Target, the KEOPS complex Pcc1-like subunit from Methanobacterium: MKITAKIEFRYINPEYAEAAYESLHPDNVGYIESYVENESMICCIEGDSVGRLLATADDLIFCETMVEKIAELTKKP

Starting binder, a nanobody (VHH): EVQLLESGGGEVQPGGSLRLSCAASGFTISTSQMSWYRQAPGKQREWVSVISPHGSTYYAESVKGRFTISRDNAKNTLYLQMSSLRAEDTAVYYCAKPAGTFGGEDPEYWGQGTLVTVKP

Structure prediction before any mutation:
Amino acid sequence: MKITAKIEFRYINPEYAEAAYESLHPDNVGYIESYVENESMICCIEGDSVGRLLATADDLIFCETMVEKIAELTKKP
Amino acid sequence: EVQLLESGGGEVQPGGSLRLSCAASGFTISTSQMSWYRQAPGKQREWVSVISPHGSTYYAESVKGRFTISRDNAKNTLYLQMSSLRAEDTAVYYCAKPAGTFGGEDPEYWGQGTLVTVKP
């Protein structure tokens, strides 16, 4: 059984979406299909079970959260 | 080179316990989603449990409350503690790793498997 999900990270503007995509790109290469569409980064994930899919989604969201925190900490007015 | 080596299988009575180990090399286990699968004779391989890089765990309904996935990052080893074993738990157990950091696809790397037999 193959289960798929699409996770949309919606940002204020397309530049923020592109920045998030570029920050996560090395971790996504070859294993999670992702792309930018307007103000959103779209991540397509798949697994052979609900549990594996949930673990993948959980980890993806954790990594995006860390990218946002690092960007906030390095932001200068 | 990624390598996974399971051990700890054996024969056990119903209601018994076993702990399986999966020694990993070629990568750091804490940076990867890690899973246990099993394949009973004549059946398709099925997912049993997964641990995410940040430590969240998930289980198949058939083993929830009886099996515990864990890891020892210092030993680079994945574990499956099995308790309250039943005849239907008889299978070859495999540890598995996706090709990348995330588990976005079917697992790419598999161990050789370790046989668990629960005698009726």

Residues are numbered sequentially along each chain, without an antibody numbering scheme. The site centres on the target helix spanning G51 to C63, which presents basic R52, acidic D58 and D59, and hydrophobic L60 and F62. Target N28, Y31, I32 and D48 lie nearby. All structures and binding effects described here are computed predictions, and none has been measured. Each trial is compared with the baseline, the best design up to that point.

## Trial 1: F102L

Binder F102, in CDR3, rests against target D27, I32, D59, L60 and C63. Swap in leucine and the nanobody is predicted to bind much like the baseline. L102 keeps these contacts except D27, suggesting that an aliphatic side chain can cover this largely hydrophobic patch. The baseline stays.

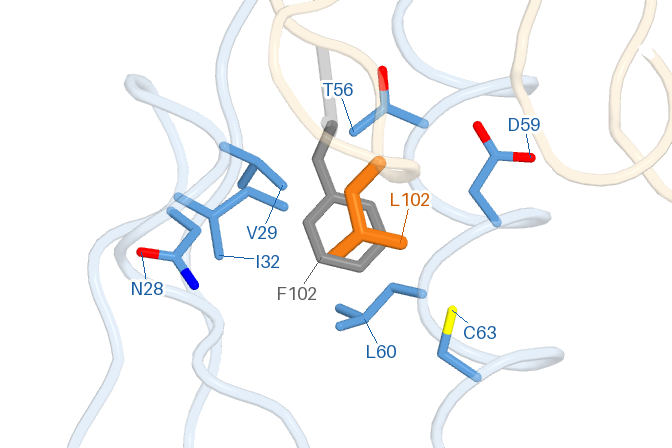
F102L, with the old side chain in gray, the new one in orange, and target residues including I32, L60 and C63 in blue. Only one of the repeated predictions is pictured each time, with dashes for its possible hydrogen bonds; the text goes by what most predictions agree on, which may be fewer bonds.

## Trial 2: P53F

This swap puts phenylalanine in place of CDR2 residue P53, which touches target D59. Per the model, it probably boosts affinity greatly. F53 lies against target D59, F62 and C63, and its backbone hydrogen-bonds to D59. Binder S52 and the H54 backbone also gain bonds to D59, and the F102 backbone gains one to target T56. The benefit may come from added packing or from freeing the loop of proline's constraints. P53F is carried forward.

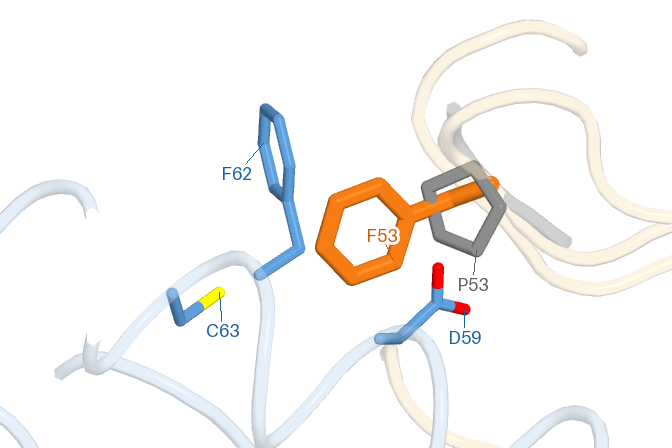
P53F beside target D59, F62 and C63.

## Trial 3: Y58A and F102D

In CDR2, binder Y58 covers target G51, L54 and A55 and hydrogen-bonds to D58, while binder F102 occupies the patch around target I32 and L60. Where both swaps are made, predicted affinity falls steeply. The variant cannot be placed reliably, so its contacts are unknown. Losing the tyrosine ring and bringing a negative charge toward target D59 could each be responsible. Neither swap is kept.

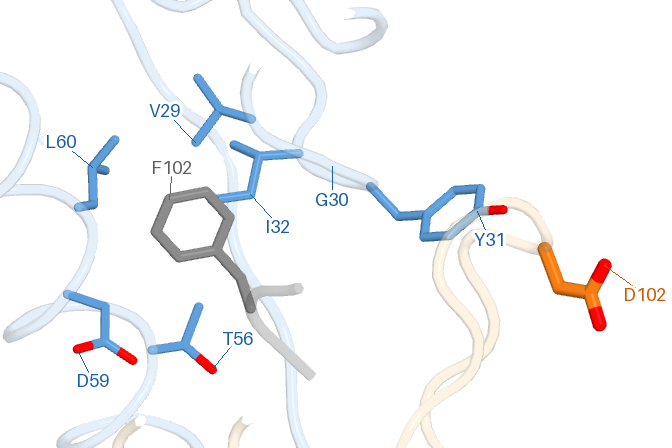
F102D, with the variant overlaid on the earlier pose, near target I32, T56, D59 and L60.

## Trial 4: F102Y and D106Y

Two CDR3 residues become tyrosine: F102, on the hydrophobic patch, and D106, whose negative charge sits close to that of target D48. This variant is expected to bind more tightly than the baseline. Y102 hydrogen-bonds to target N28 while contacting I32, T56, D59 and L60, and Y106 leans on target D48. Binder E105 gains a salt bridge to target K2 and a backbone-to-backbone bond with D48. Both the added hydroxyl at 102 and relief of charge repulsion plausibly help, though their shares cannot be separated. Both swaps join the baseline.

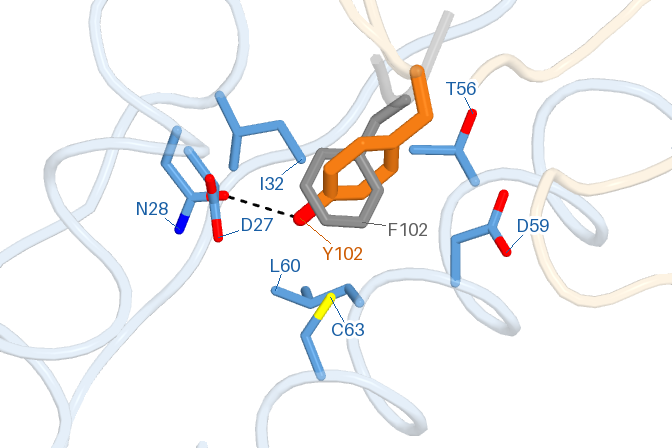
F102Y among target N28, I32, T56, D59 and L60.

## Trial 5: P107G

Binder P107, in CDR3, sits against target R52 and is changed to glycine. The modelled outcome for binding is a large decline. G107 makes no lasting target contact. Binder Y37 trades packing on R52 for a hydrogen bond and binder E108 gains a salt bridge to it, but A99 and Y102 lose their respective contacts with target Y31 and N28. Proline probably supplies both a surface for R52 and stiffness for the loop, and it is retained.

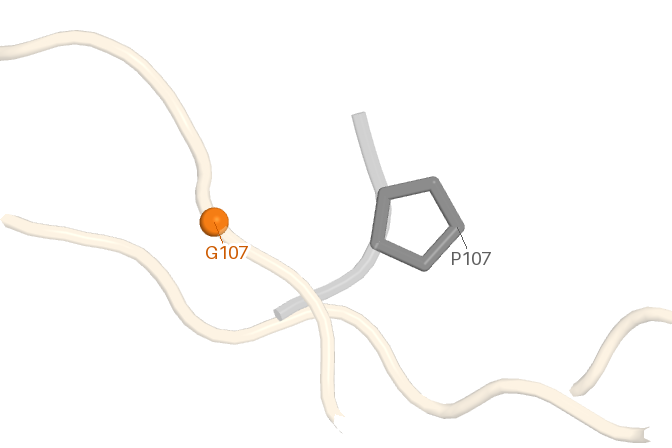
P107G, with the old binder overlaid on the new pose and no target residue near enough to draw.

## Trial 6: S56N

CDR2 residue S56 hydrogen-bonds to target D58. Swap in asparagine and computed binding ends up about level with the baseline. N56 preserves the bond and adds some packing against D58, so either small polar donor appears adequate. Serine stays.

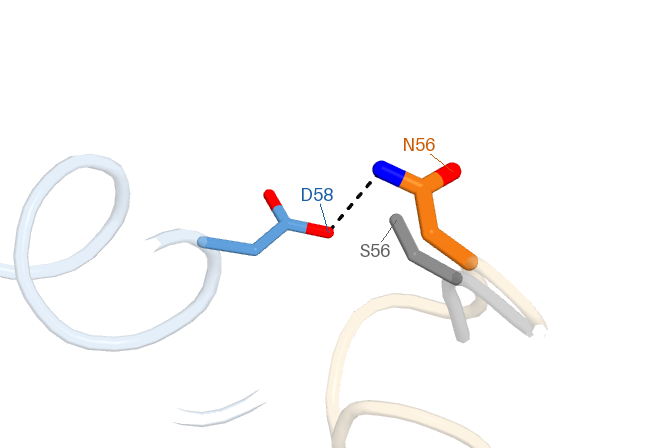
S56N next to target D58.

## Trial 7: F53I

Isoleucine replaces binder F53, whose ring spans target D59, F62 and C63. Per the model, this probably leaves affinity about unchanged. I53 keeps the packing and backbone bond with D59 but does not reach F62 or C63, while binder G104 gains a backbone bond to target Y31. The advantage over proline may therefore owe more to backbone geometry than to the aromatic ring. The baseline keeps F53.

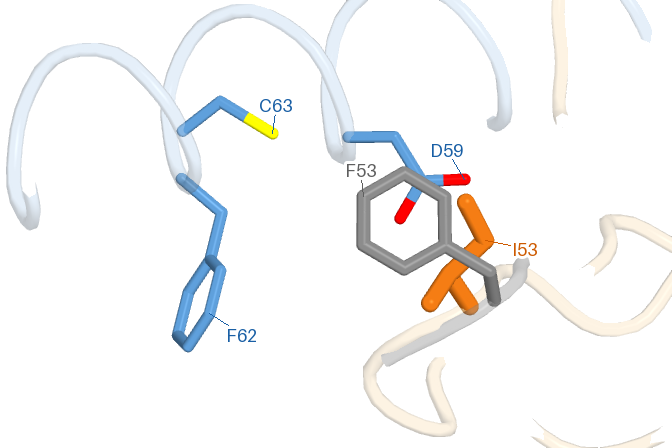
F53I with target D59, F62 and C63.

## Trial 8: G103Q

The backbone of CDR3 residue G103 hydrogen-bonds to target R52. Where glutamine is introduced, predicted affinity slips. Q103 contacts target Y31 and I32, and the R52 bond is gone. Accommodating a side chain seems to pull the backbone from its favored position. The swap is dropped.

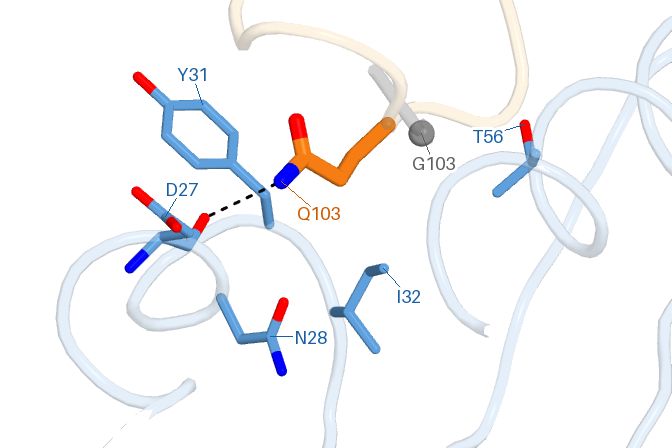
G103Q near target N28, Y31, I32 and T56.

## Trial 9: H54Y

Binder H54, in CDR2, hydrogen-bonds to target D58 and nestles against D58, D59 and F62. The H54Y variant is predicted to bind less tightly than the baseline. Y54 retains the F62 contact and a backbone bond to D59 but loses D58, and binder G103 loses its bond to target R52. The longer tyrosine probably cannot position its donor where the compact imidazole does. Histidine remains.

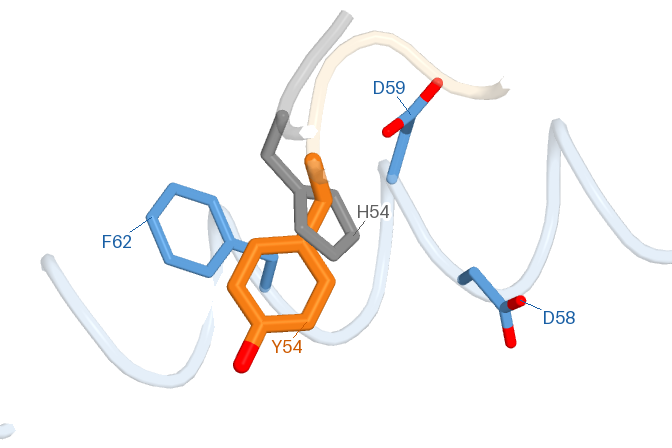
H54Y beside target D58, D59 and F62.

## Trial 10: G100S and Y106G

In CDR3, G100 only grazes target Y31, whereas Y106 rests on target D48. With serine and glycine in their respective places, the computed result is a decline in binding. S100 now lies against Y31, and G106 merely brushes target R52. Binder Y102 loses its bond to target N28, and G104 its bond to R52. Trading a ring for flexible glycine may loosen the loop, although serine could also contribute. The baseline is unchanged.

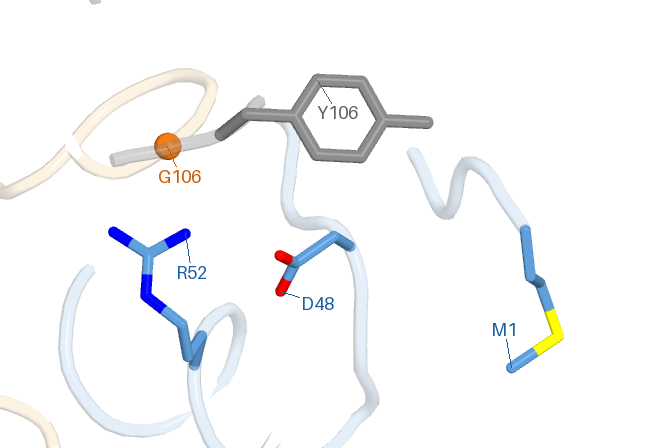
Y106G with target M1, D48 and R52.

## Trial 11: A99S and G104V

CDR3 residue A99 touches target Y31, and the binder's G104 backbone bonds to target R52. Swap in serine and valine, and the nanobody ends up a far weaker predicted binder. S99 hydrogen-bonds to Y31, while V104 keeps the backbone bond and presses against target I45, E46, G47, R52, L53 and T56. However, binder framework residue Y37 loses target D48, and E105 loses its packing against target K2. Valine may wedge the surfaces apart, but its effect is not isolated. Both swaps are set aside.

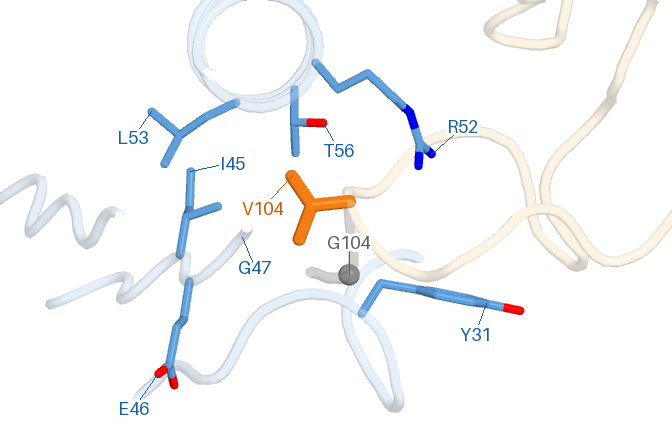
G104V among target I45, E46, G47, R52, L53 and T56.

## Trial 12: G103I

Binder G103, bonded through its backbone to target R52, now becomes isoleucine. Per the model, this probably lowers affinity. I103 gives up that bond for one to the target V29 backbone and reaches I32, D59, L60 and C63. Neighboring binder Y102 loses its contacts with target N28, I32 and T56. As with glutamine, a side chain appears to reroute the loop, here also competing with Y102. Glycine stays.

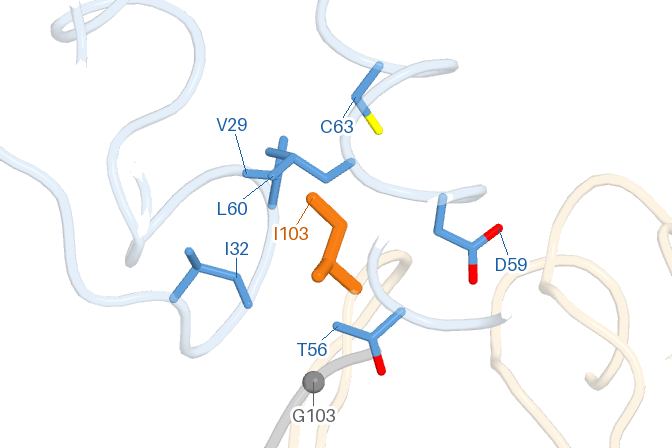
G103I, with the old binder overlaid on the new pose, near target V29, I32, L60 and C63.

## Trial 13: G100D and P107D

Aspartate replaces both binder G100, which skims target Y31, and P107, which lies against target R52. Where these swaps are made, modelled affinity drops sharply. The binder shifts on the target, leaving D100 in marginal contact with target G30 and D107 without a stable partner. Binder A99 and Y102 again lose target Y31 and N28, respectively. Judging by P107G, removing proline could suffice to explain the drop, so the role of G100D is unclear. Neither is adopted.

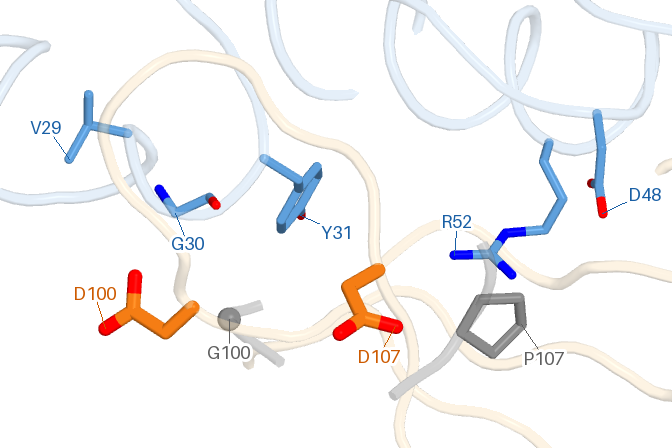
G100D and P107D with target G30, Y31, D48 and R52.

## Trial 14: H54L and P107I

Aliphatic residues replace binder H54, a hydrogen-bond partner of target D58, and P107, beside target R52. The variant is expected to hold the target less tightly than the baseline. L54 still touches target D59 and F62 but has no side-chain donor for D58, and I107 scarcely reaches R52. Binder F53 also loses target F62 and C63. Hydrophobic bulk seems a poor substitute for histidine's polarity, proline's shape, or both. The baseline stands.

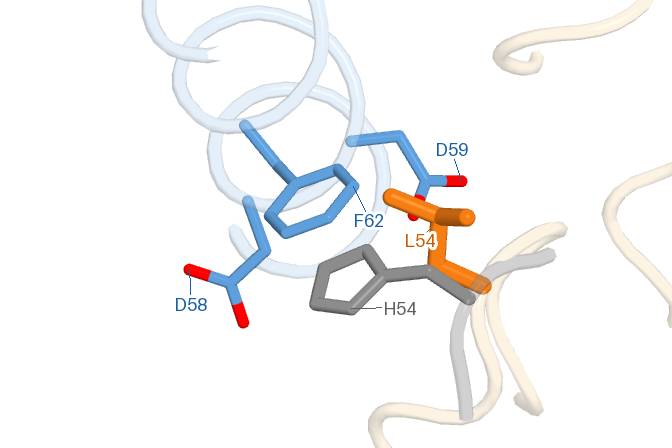
H54L beside target D58, D59 and F62.

## Trial 15: Y58W

Binder Y58, which covers target G51, L54 and A55 and bonds to D58, is changed to tryptophan. The predicted outcome is essentially no change in binding. W58 covers the same surface and touches D58 without the hydrogen bond, while binder S52 gains a bond to D58. Either broad ring appears to suit the shallow surface left by the target's glycine and alanine. Tyrosine is kept.

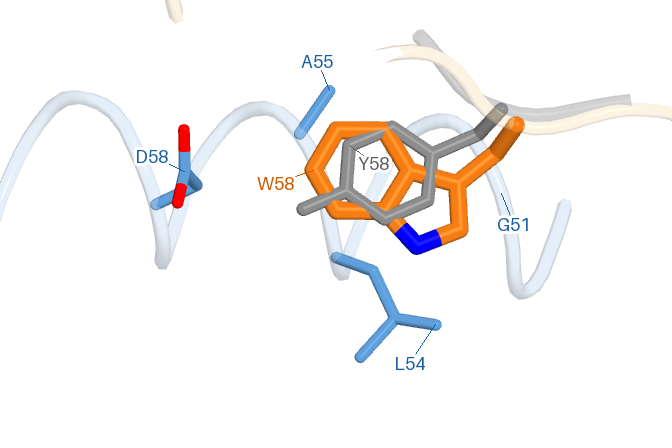
Y58W against target G51, L54, A55 and D58.

## Trial 16: H54Y and Y106D

Binder H54 bonds to target D58, and binder Y106 leans on target D48. Swap in tyrosine and aspartate, respectively, and predicted binding ends up weaker. Y54 again lacks the D58 bond, and D106 returns a negative charge to the vicinity of D48. Binder E105 loses its salt bridge to target K2 and its backbone bond to D48. Repulsion may contribute, but H54Y is already unfavorable alone. Neither swap is carried forward.

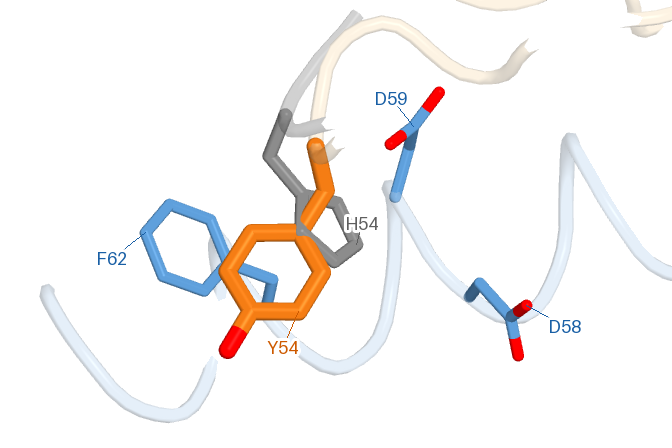
H54Y with target D58, D59 and F62.

## The final design and the target's preferences

The best-ranked design is that of trial 4, carrying P53F, F102Y and D106Y. It is predicted to bind far better than the start, with moderate confidence in its modelled interface.

Final sequence: EVQLLESGGGEVQPGGSLRLSCAASGFTISTSQMSWYRQAPGKQREWVSVISFHGSTYYAESVKGRFTISRDNAKNTLYLQMSSLRAEDTAVYYCAKPAGTYGGEYPEYWGQGTLVTVKP

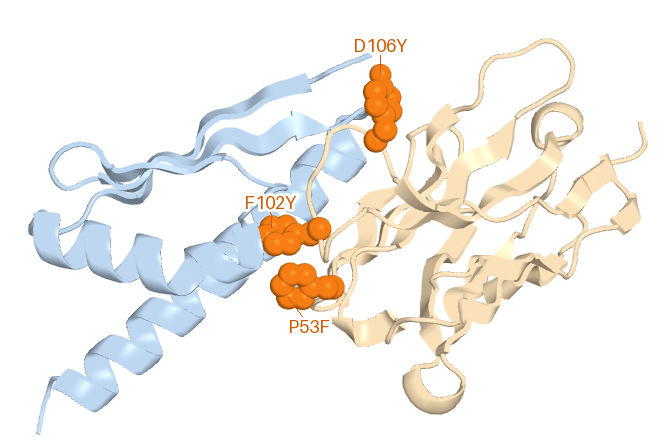
The final complex, with the target in pale blue, the binder in pale orange, and the side chains changed by P53F, F102Y and D106Y as orange spheres.

The predictions favor a CDR2 that offers hydrogen bonds to target D58 and D59 while covering the adjacent helix surface. That means phenylalanine or isoleucine at binder position 53, histidine at 54, serine or asparagine at 56, and tyrosine or tryptophan at 58. Binder Q33, Y37, W47 and V50 surround target R52, although no trial varies them.

In CDR3, they favor a sizeable, mostly hydrophobic residue at 102, with the best result from tyrosines at both 102 and 106. Glycine at 103, proline at 107 and probably glycine at 104 keep the loop fitted around target R52. The predictions argue against proline at 53, bulk at 103 and replacement of H54 or P107. Less certainly, because the evidence comes from paired swaps, they also disfavor bulk at 104 and acidic side chains at 102 or 106, which face the target's own aspartates.